The target was PTS mannose transporter subunit IIC from an unclassified Fusobacterium.

Target sequence: MGNQIWVAVLCHGNWGKELIEDIKKLFGLKNKFLVFPLLPNMSVEEYREEVEKVLKVAPQNTILISDLYGGTTSNTAIYLGIKYNLNAISGLSFSVILEIDKEEKVEKILEVLFLKQNKNVICVNLIEEFKKI

Starting nanobody, numbered sequentially rather than by an antibody scheme: QVQLQESGGGLVQAGGSLRLSCAASGSISSFDIIGWYRQAPGKLRELVAAITNDGGTLYADSVKGRFTISRDNAKNTVYLQMNSLKAEDTAVYYCNALDFGGPDGYKYWGQGTQVTVSS

In silico complex, binder last:
């Protein structure tokens, strides 16, 4: 079957949605990008529930990406990454999305983003950082 | 105010087993993640295992298949069952509880319990 990766984008406000839409228009995207804006009126629990509704049916190769390190989006990514055994990263950017969409396997994405010096991206492996607290 | 108390450490021969307990003075169901970390002399503290309030688990690669984390909400206790112990498992083991309910969350640490594995 197809090996399309799902990418759950957790971001403060709506800018991540606009970012994904602009990348689609300019380059196209082959993987499935799902954006979850954290809005000012949402509690931590409400936000977690909204993301979880999608993750319950998401494939095991799903990746969570938050906009920044620390705060509700990254904490939600850590919690759900542990619960669903998914990889989670922080550092949403145009460059990170392009690097992710070049690949069809999560292991290669992690290799490109973290195990190889890559001047085009600055991001954090949230699960590995959780292991160091 | 929540307090965490570890117990169950001690001296054990390689290949043996121990069960660590982390008892909380309050309800453990209110924490998003409870975990066990360990620190050997001269080493950085590292995750051993973590469990979410809904039962999801995370294990360090070095302990997968040998250690099992579990929780008993009625007893407000989280357990770490450690089997097939090795000398490299010797460390102080700390219980940690996290509540992500604020921007920074609340982090609580126990005092630690010594595990020593002899050959």

All structures and effects on binding described here were computed predictions, presumably reasonable but never measured.

Step 1 applied D54G+L98W to the binder. D54 in CDR2 had a salt bridge to target K83 and a hydrogen bond to target Y79, but lay near the target's negatively charged E52. L98 in CDR3 rested on target F130 and I133. The change increased predicted affinity, and the variant became the baseline. G54 only grazed the target, while W98 kept the leucine's partners. Relief of charge repulsion, broader hydrophobic coverage or both may have helped.

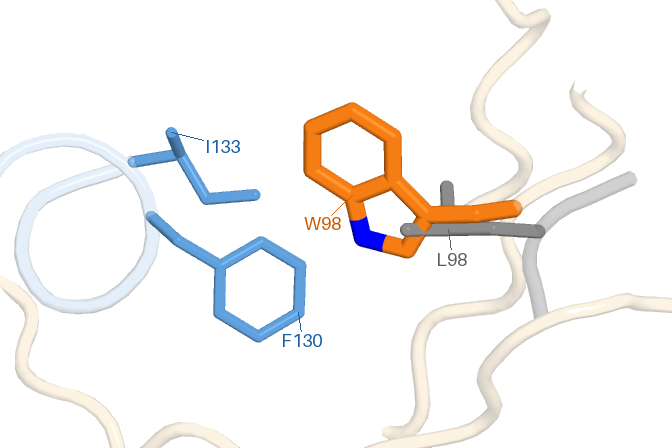
Binder L98W beside target F130 and I133, with the old side chain gray, the new one orange and target residues blue. Each close-up shows one of several predicted models, with close polar atoms joined by dashes; the discussion ignores those that don't recur across predictions.

Step 2 tried N53I+G54R+W98R. Binder N53 had hydrogen-bonded to target Y79, G54 had grazed Y79 and K83, and W98 had covered F130 and I133. Under these substitutions, predicted binding was far worse. I53 could not keep the side-chain hydrogen bond, R54 put positive charge beside target K83, and R98 laid a charged side chain on hydrophobic residues. Any of these could have contributed.

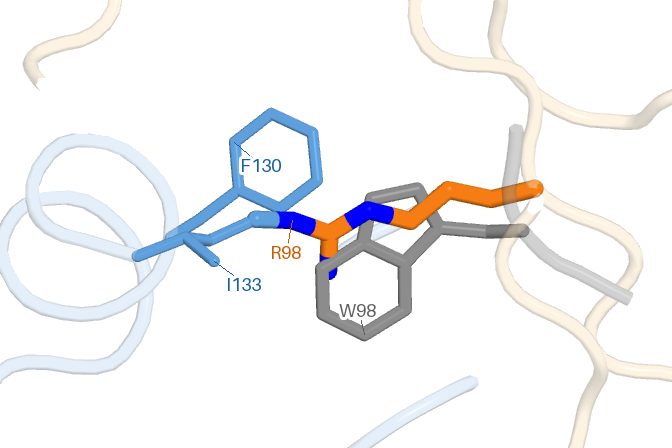
Binder W98R beside target F130 and I133.

Step 3 made T52A+N53F in CDR2, where T52 sat against target Y79 and I82 and N53 bonded to Y79. With both in place, modelled binding was weaker than for the baseline. A52 traded target I82 for K83, and F53 bonded to Y79 only through its backbone. Binder L58 also left target F130, suggesting a looser fit along the loop.

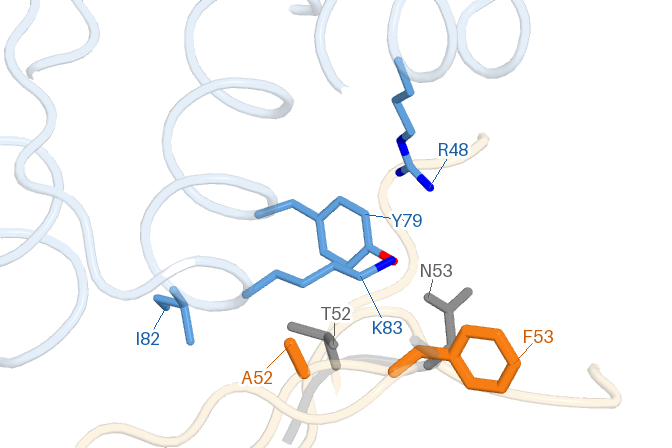
Binder T52A+N53F with target R48, Y79, I82 and K83.

Step 4 combined I34T+G102S+K107Q. Binder I34 and G102 had no stable target contact, and K107 only brushed target I133. For this variant, predicted affinity held roughly steady, and the baseline was kept. The new residues stayed just as peripheral, which probably explained the result, although binder P103 gained a backbone hydrogen bond to target N75.

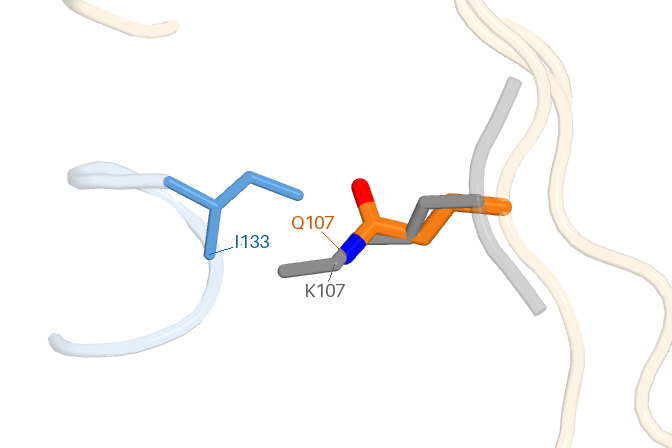
Binder K107Q beside target I133.

Step 5 introduced N53M+G56P, replacing the asparagine bonded to target Y79 and a CDR2 glycine that skimmed target I82 and K83. The change sharply decreased predicted affinity. M53 lost the hydrogen bond and scarcely reached target R48 and Y79, while P56 pressed on K83. The missing bond and proline's restricted backbone were both plausible causes.

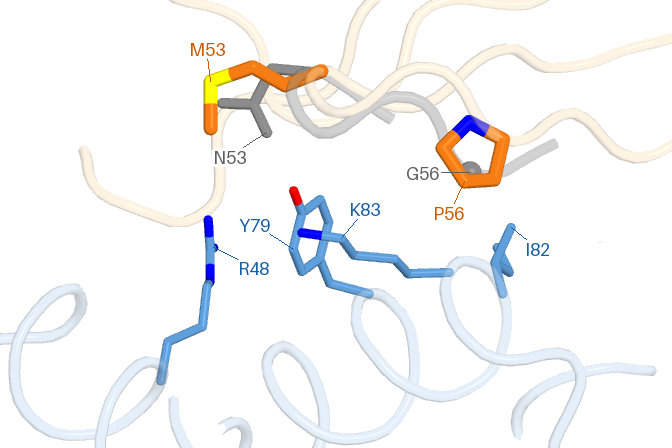
Binder N53M+G56P with target R48, Y79, I82 and K83.

Step 6 tested T52P+L58I. Binder T52 had touched target Y79 and I82, while L58 spanned target I82, F130 and K131. Under this pair, computed binding was much worse. P52 kept only I82, I58 made just glancing contacts, and binder N53 lost its hold on Y79. Proline may have distorted the loop, and isoleucine, which branches closer to the backbone, may have fitted the leucine's space poorly.

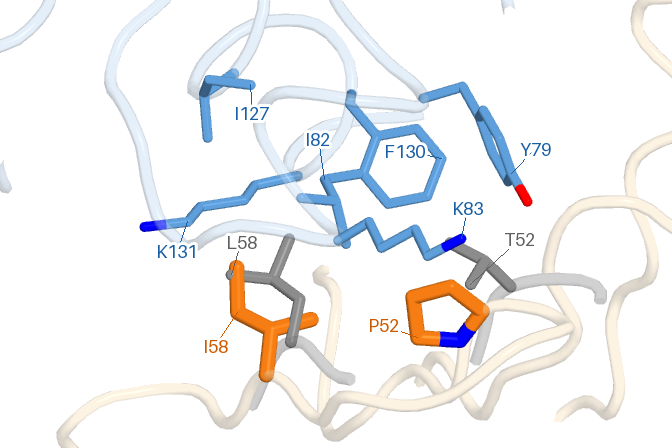
Binder T52P+L58I with target Y79, I82, F130 and K131.

Step 7 made I34T+D104G. Binder I34 in CDR1 had no lasting target contact, and D104 in CDR3 lightly touched target G71 and N75. With these in place, predicted binding was stronger than for the baseline, and both were carried forward. T34 stayed off the interface, G104 brushed target G70 and N75, and binder K107 settled onto target I133. Losing a charge or gaining flexibility at 104 seemed the likelier cause, since I34T had appeared in the neutral step 4, but neither was tested alone.

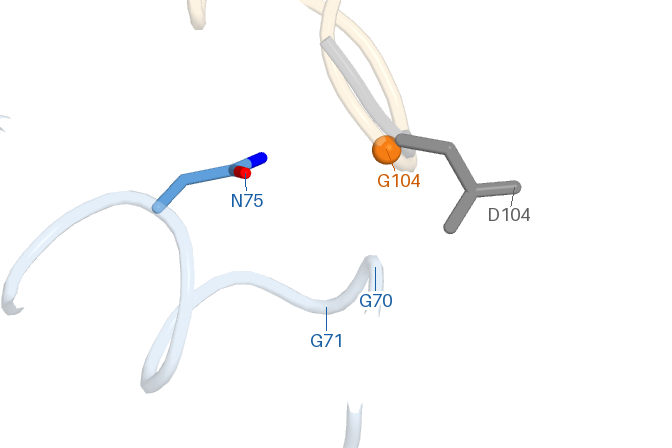
Binder D104G near target G70, G71 and N75.

Step 8 tried G56D+G105S. Binder G56 had skimmed target I82 and K83, and G105 had skimmed target N75. For this variant, predicted affinity declined steeply. D56 lay against K83 without a salt bridge, and S105 remained marginal. Binder I33, T52 and L58 lost packing against target Y79, K83 and I127, respectively, so one or both glycines may have allowed a close approach that side chains obstructed.

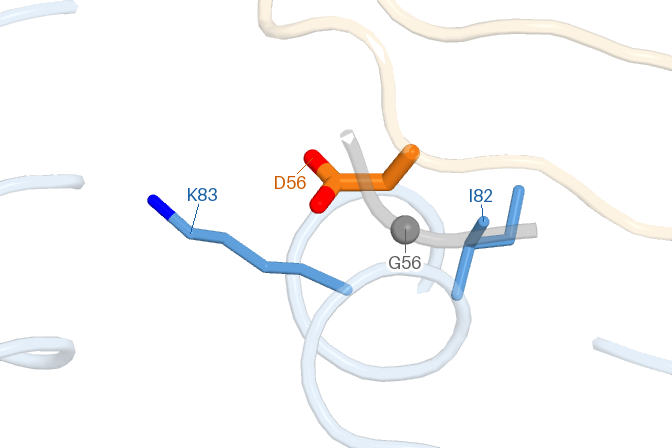
Binder G56D beside target I82 and K83.

Step 9 applied G102S+K107Q. Binder G102 still had no steady partner, while K107 now rested on target I133. The change did not appreciably alter predicted affinity and was not kept. S102 found no partner either, and Q107 only grazed I133, suggesting that the lysine's packing mattered little.

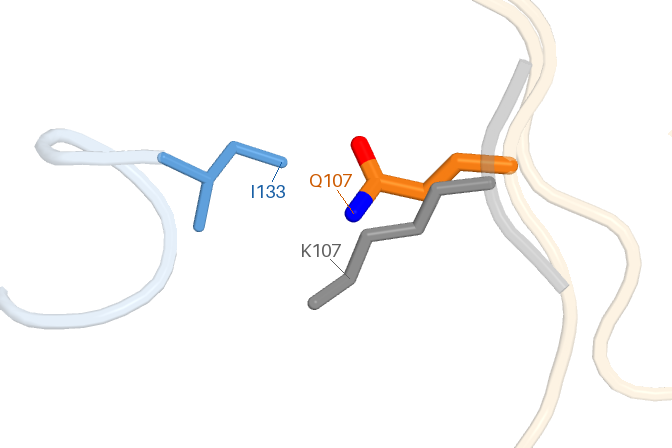
Binder K107Q next to target I133.

Step 10 made F31I+K107Q, replacing a CDR1 residue with no stable target contact and the lysine on target I133. Under this pair, modelled binding was essentially unaffected, and the baseline stood. I31 stayed off the interface, Q107 again loosened from I133, and binder F100 picked up target I78. These shifts were presumably minor or offsetting.

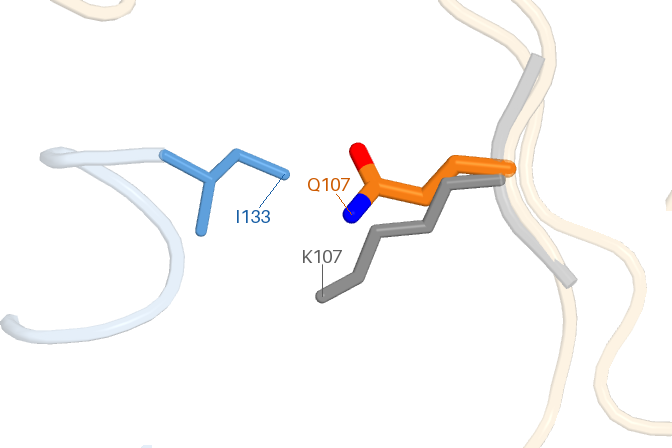
Binder K107Q and target I133.

Step 11 introduced I33Y+G56S. Binder I33 in CDR1 had nestled against target Y79 and F130, with G56 close to target I82 and K83. With these in place, predicted binding was far weaker than for the baseline. The binder could not be placed reliably, so no new contacts could be read. Tyrosine may have been too bulky, and serine may have crowded the glycine's site.

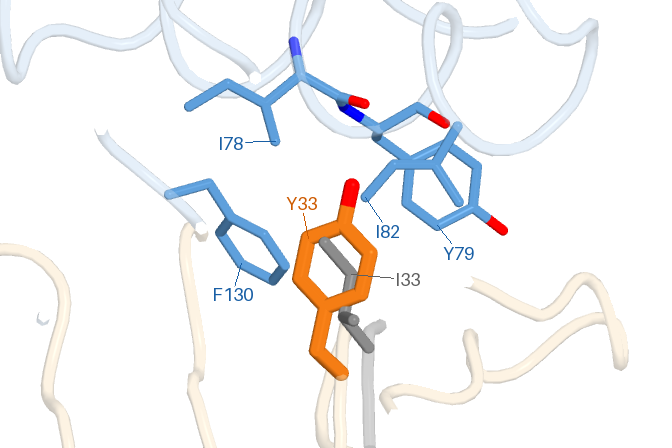
Binder I33Y with target I78, Y79, I82 and F130.

Step 12 tested G54S+L58F. Binder G54 had lightly touched target Y79 and K83, and L58 had reached target I82, I127, F130 and K131. For this variant, computed affinity declined sharply. S54 formed hydrogen bonds to Y79 and K83, but F58 lost I127 and F130, and binder T52 lost I82. The added polar contacts apparently could not make up for disturbed hydrophobic packing.

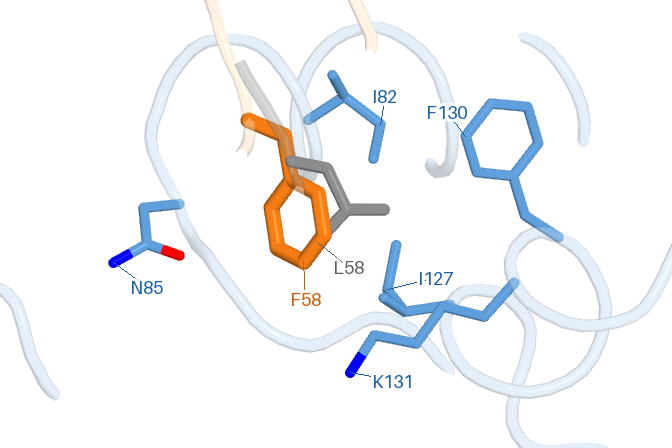
Binder L58F with target I82, I127, F130 and K131.

Step 13 combined F31I+N96F+G102S. Of the original binder residues, only N96 in CDR3 reached the target, faintly, at I133. The change increased predicted affinity, and all three substitutions entered the baseline. F96 packed against target F130 and I133, while binder L47 gained target F130 and binder W98 gained target N75. I31 and S102 had no steady contacts and had appeared in neutral steps, so hydrophobic burial by F96 was the likeliest explanation, though it was not isolated.

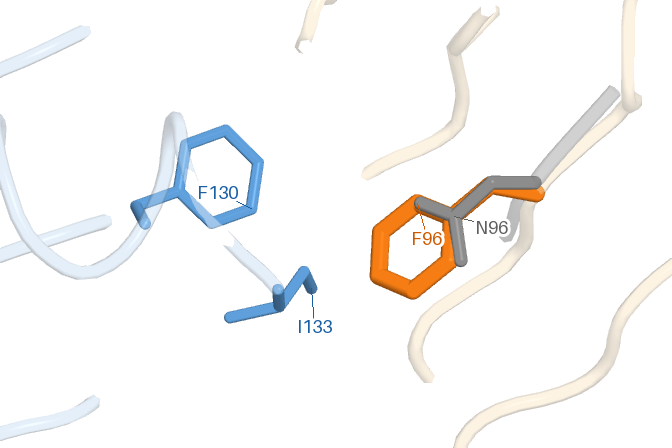
Binder N96F beside target F130 and I133.

Step 14 made I33E+L58K+F96L. All three binder residues had touched target F130, with I33 also on Y79, L58 on I82, I127 and K131, and F96 on I133. Under these substitutions, predicted binding was far worse. No trustworthy arrangement of the complex emerged. Placing charges against a largely hydrophobic surface was probably costly, and losing the aromatic ring may have added to it.

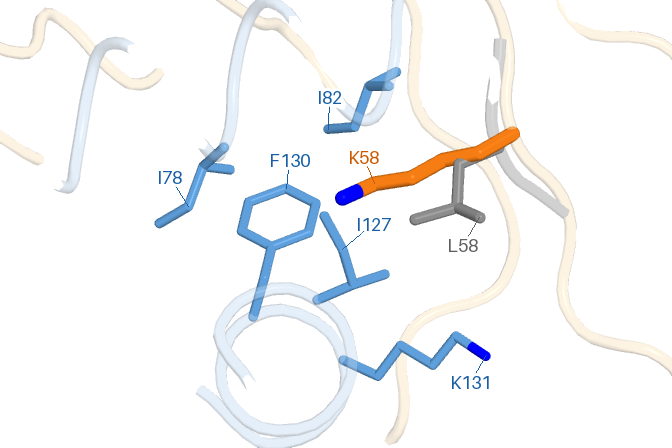
Binder L58K, overlaid on the baseline's pose, with target I78, I82, I127, F130 and K131.

Step 15 tried I33L+T52S+Y106N. Binder I33 had contacted target Y79 and F130, T52 had contacted Y79 and I82, and Y106 had no consistent partner. With these in place, modelled binding was weaker than for the baseline. L33 gained target I82 while S52 lost it, N106 stayed uninvolved, and binder G54 lost a backbone hydrogen bond to Y79. Threonine's methyl group may have helped seat CDR2, since alanine and proline there had also shed contacts.

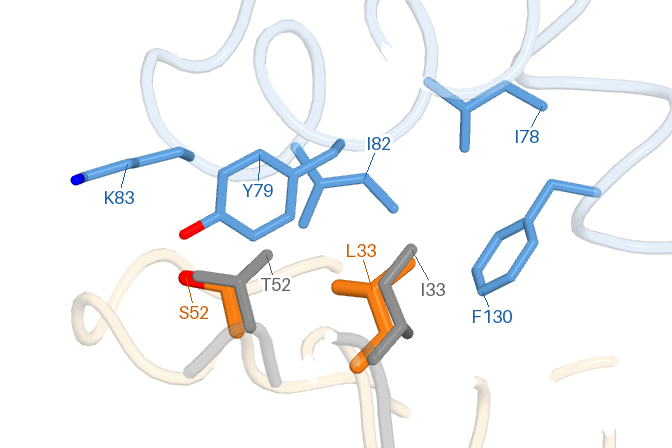
Binder I33L+T52S with target Y79, I82 and F130.

Step 16 applied D32E+T52D. Binder D32 had formed a salt bridge with target R48 and leaned on Y79, while T52 lay against target Y79 and I82. For this variant, predicted affinity declined greatly. The modelled complex was too uncertain to assign contacts. The longer glutamate may have misplaced the salt bridge, or aspartate may have buried a charge against I82.

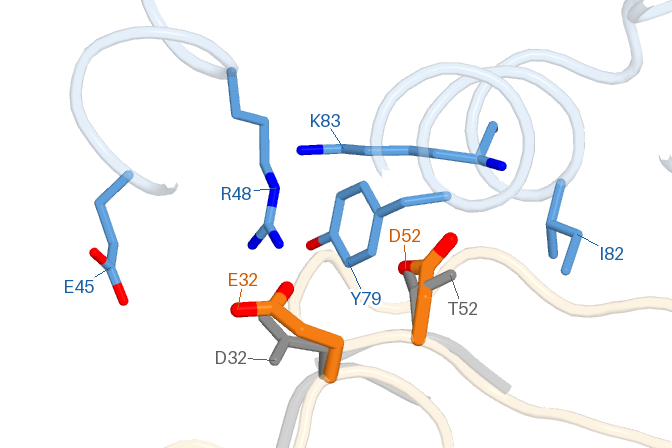
Binder D32E+T52D, overlaid on the baseline's pose, with target R48, Y79, I82 and K83.

The best design was the one from step 13, which carried F31I+I34T+D54G+N96F+L98W+G102S+D104G and was predicted to bind far better than the starting nanobody.

Final sequence: QVQLQESGGGLVQAGGSLRLSCAASGSISSIDITGWYRQAPGKLRELVAAITNGGGTLYADSVKGRFTISRDNAKNTVYLQMNSLKAEDTAVYYCFAWDFGSPGGYKYWGQGTQVTVSS

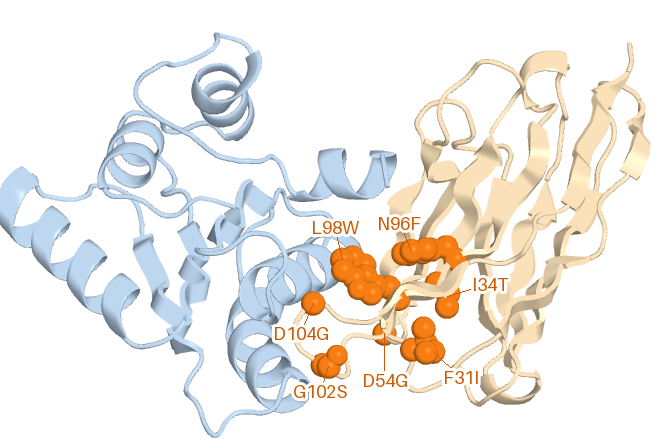
The whole final complex, with the target pale blue, the binder pale orange and the side chains that differ from the start as orange spheres.

Overall, the predictions favored a binder that covered target F130 and I133 with hydrophobic side chains. Aromatic residues at binder 96 and 98 suited this patch, alongside the unchanged Y37, L47, A50 and W109, while Y37, R45 and L47 hydrogen-bonded to the nearby target backbone. Along the target helix bearing N75, Y79 and I82, where binder W98 and F100 also packed, the preference was for a close fit: isoleucine at binder 33, threonine at 52, a hydrogen-bonding asparagine at 53, and leucine at 58 bridging to target F130. The favored design also kept D32 paired with target R48 and had glycines at 54, 56, 104 and 105. Binder positions 31, 34, 102 and 107 appeared tolerant of the substitutions tried.

The predictions disfavored variants with charges on the hydrophobic surface, a positive residue beside target K83, larger rings at binder 33 or 58, or a replacement for G56, and extra hydrogen bonds did not rescue lost packing. Because substitutions always came in groups, each of these single-position preferences remained an inference.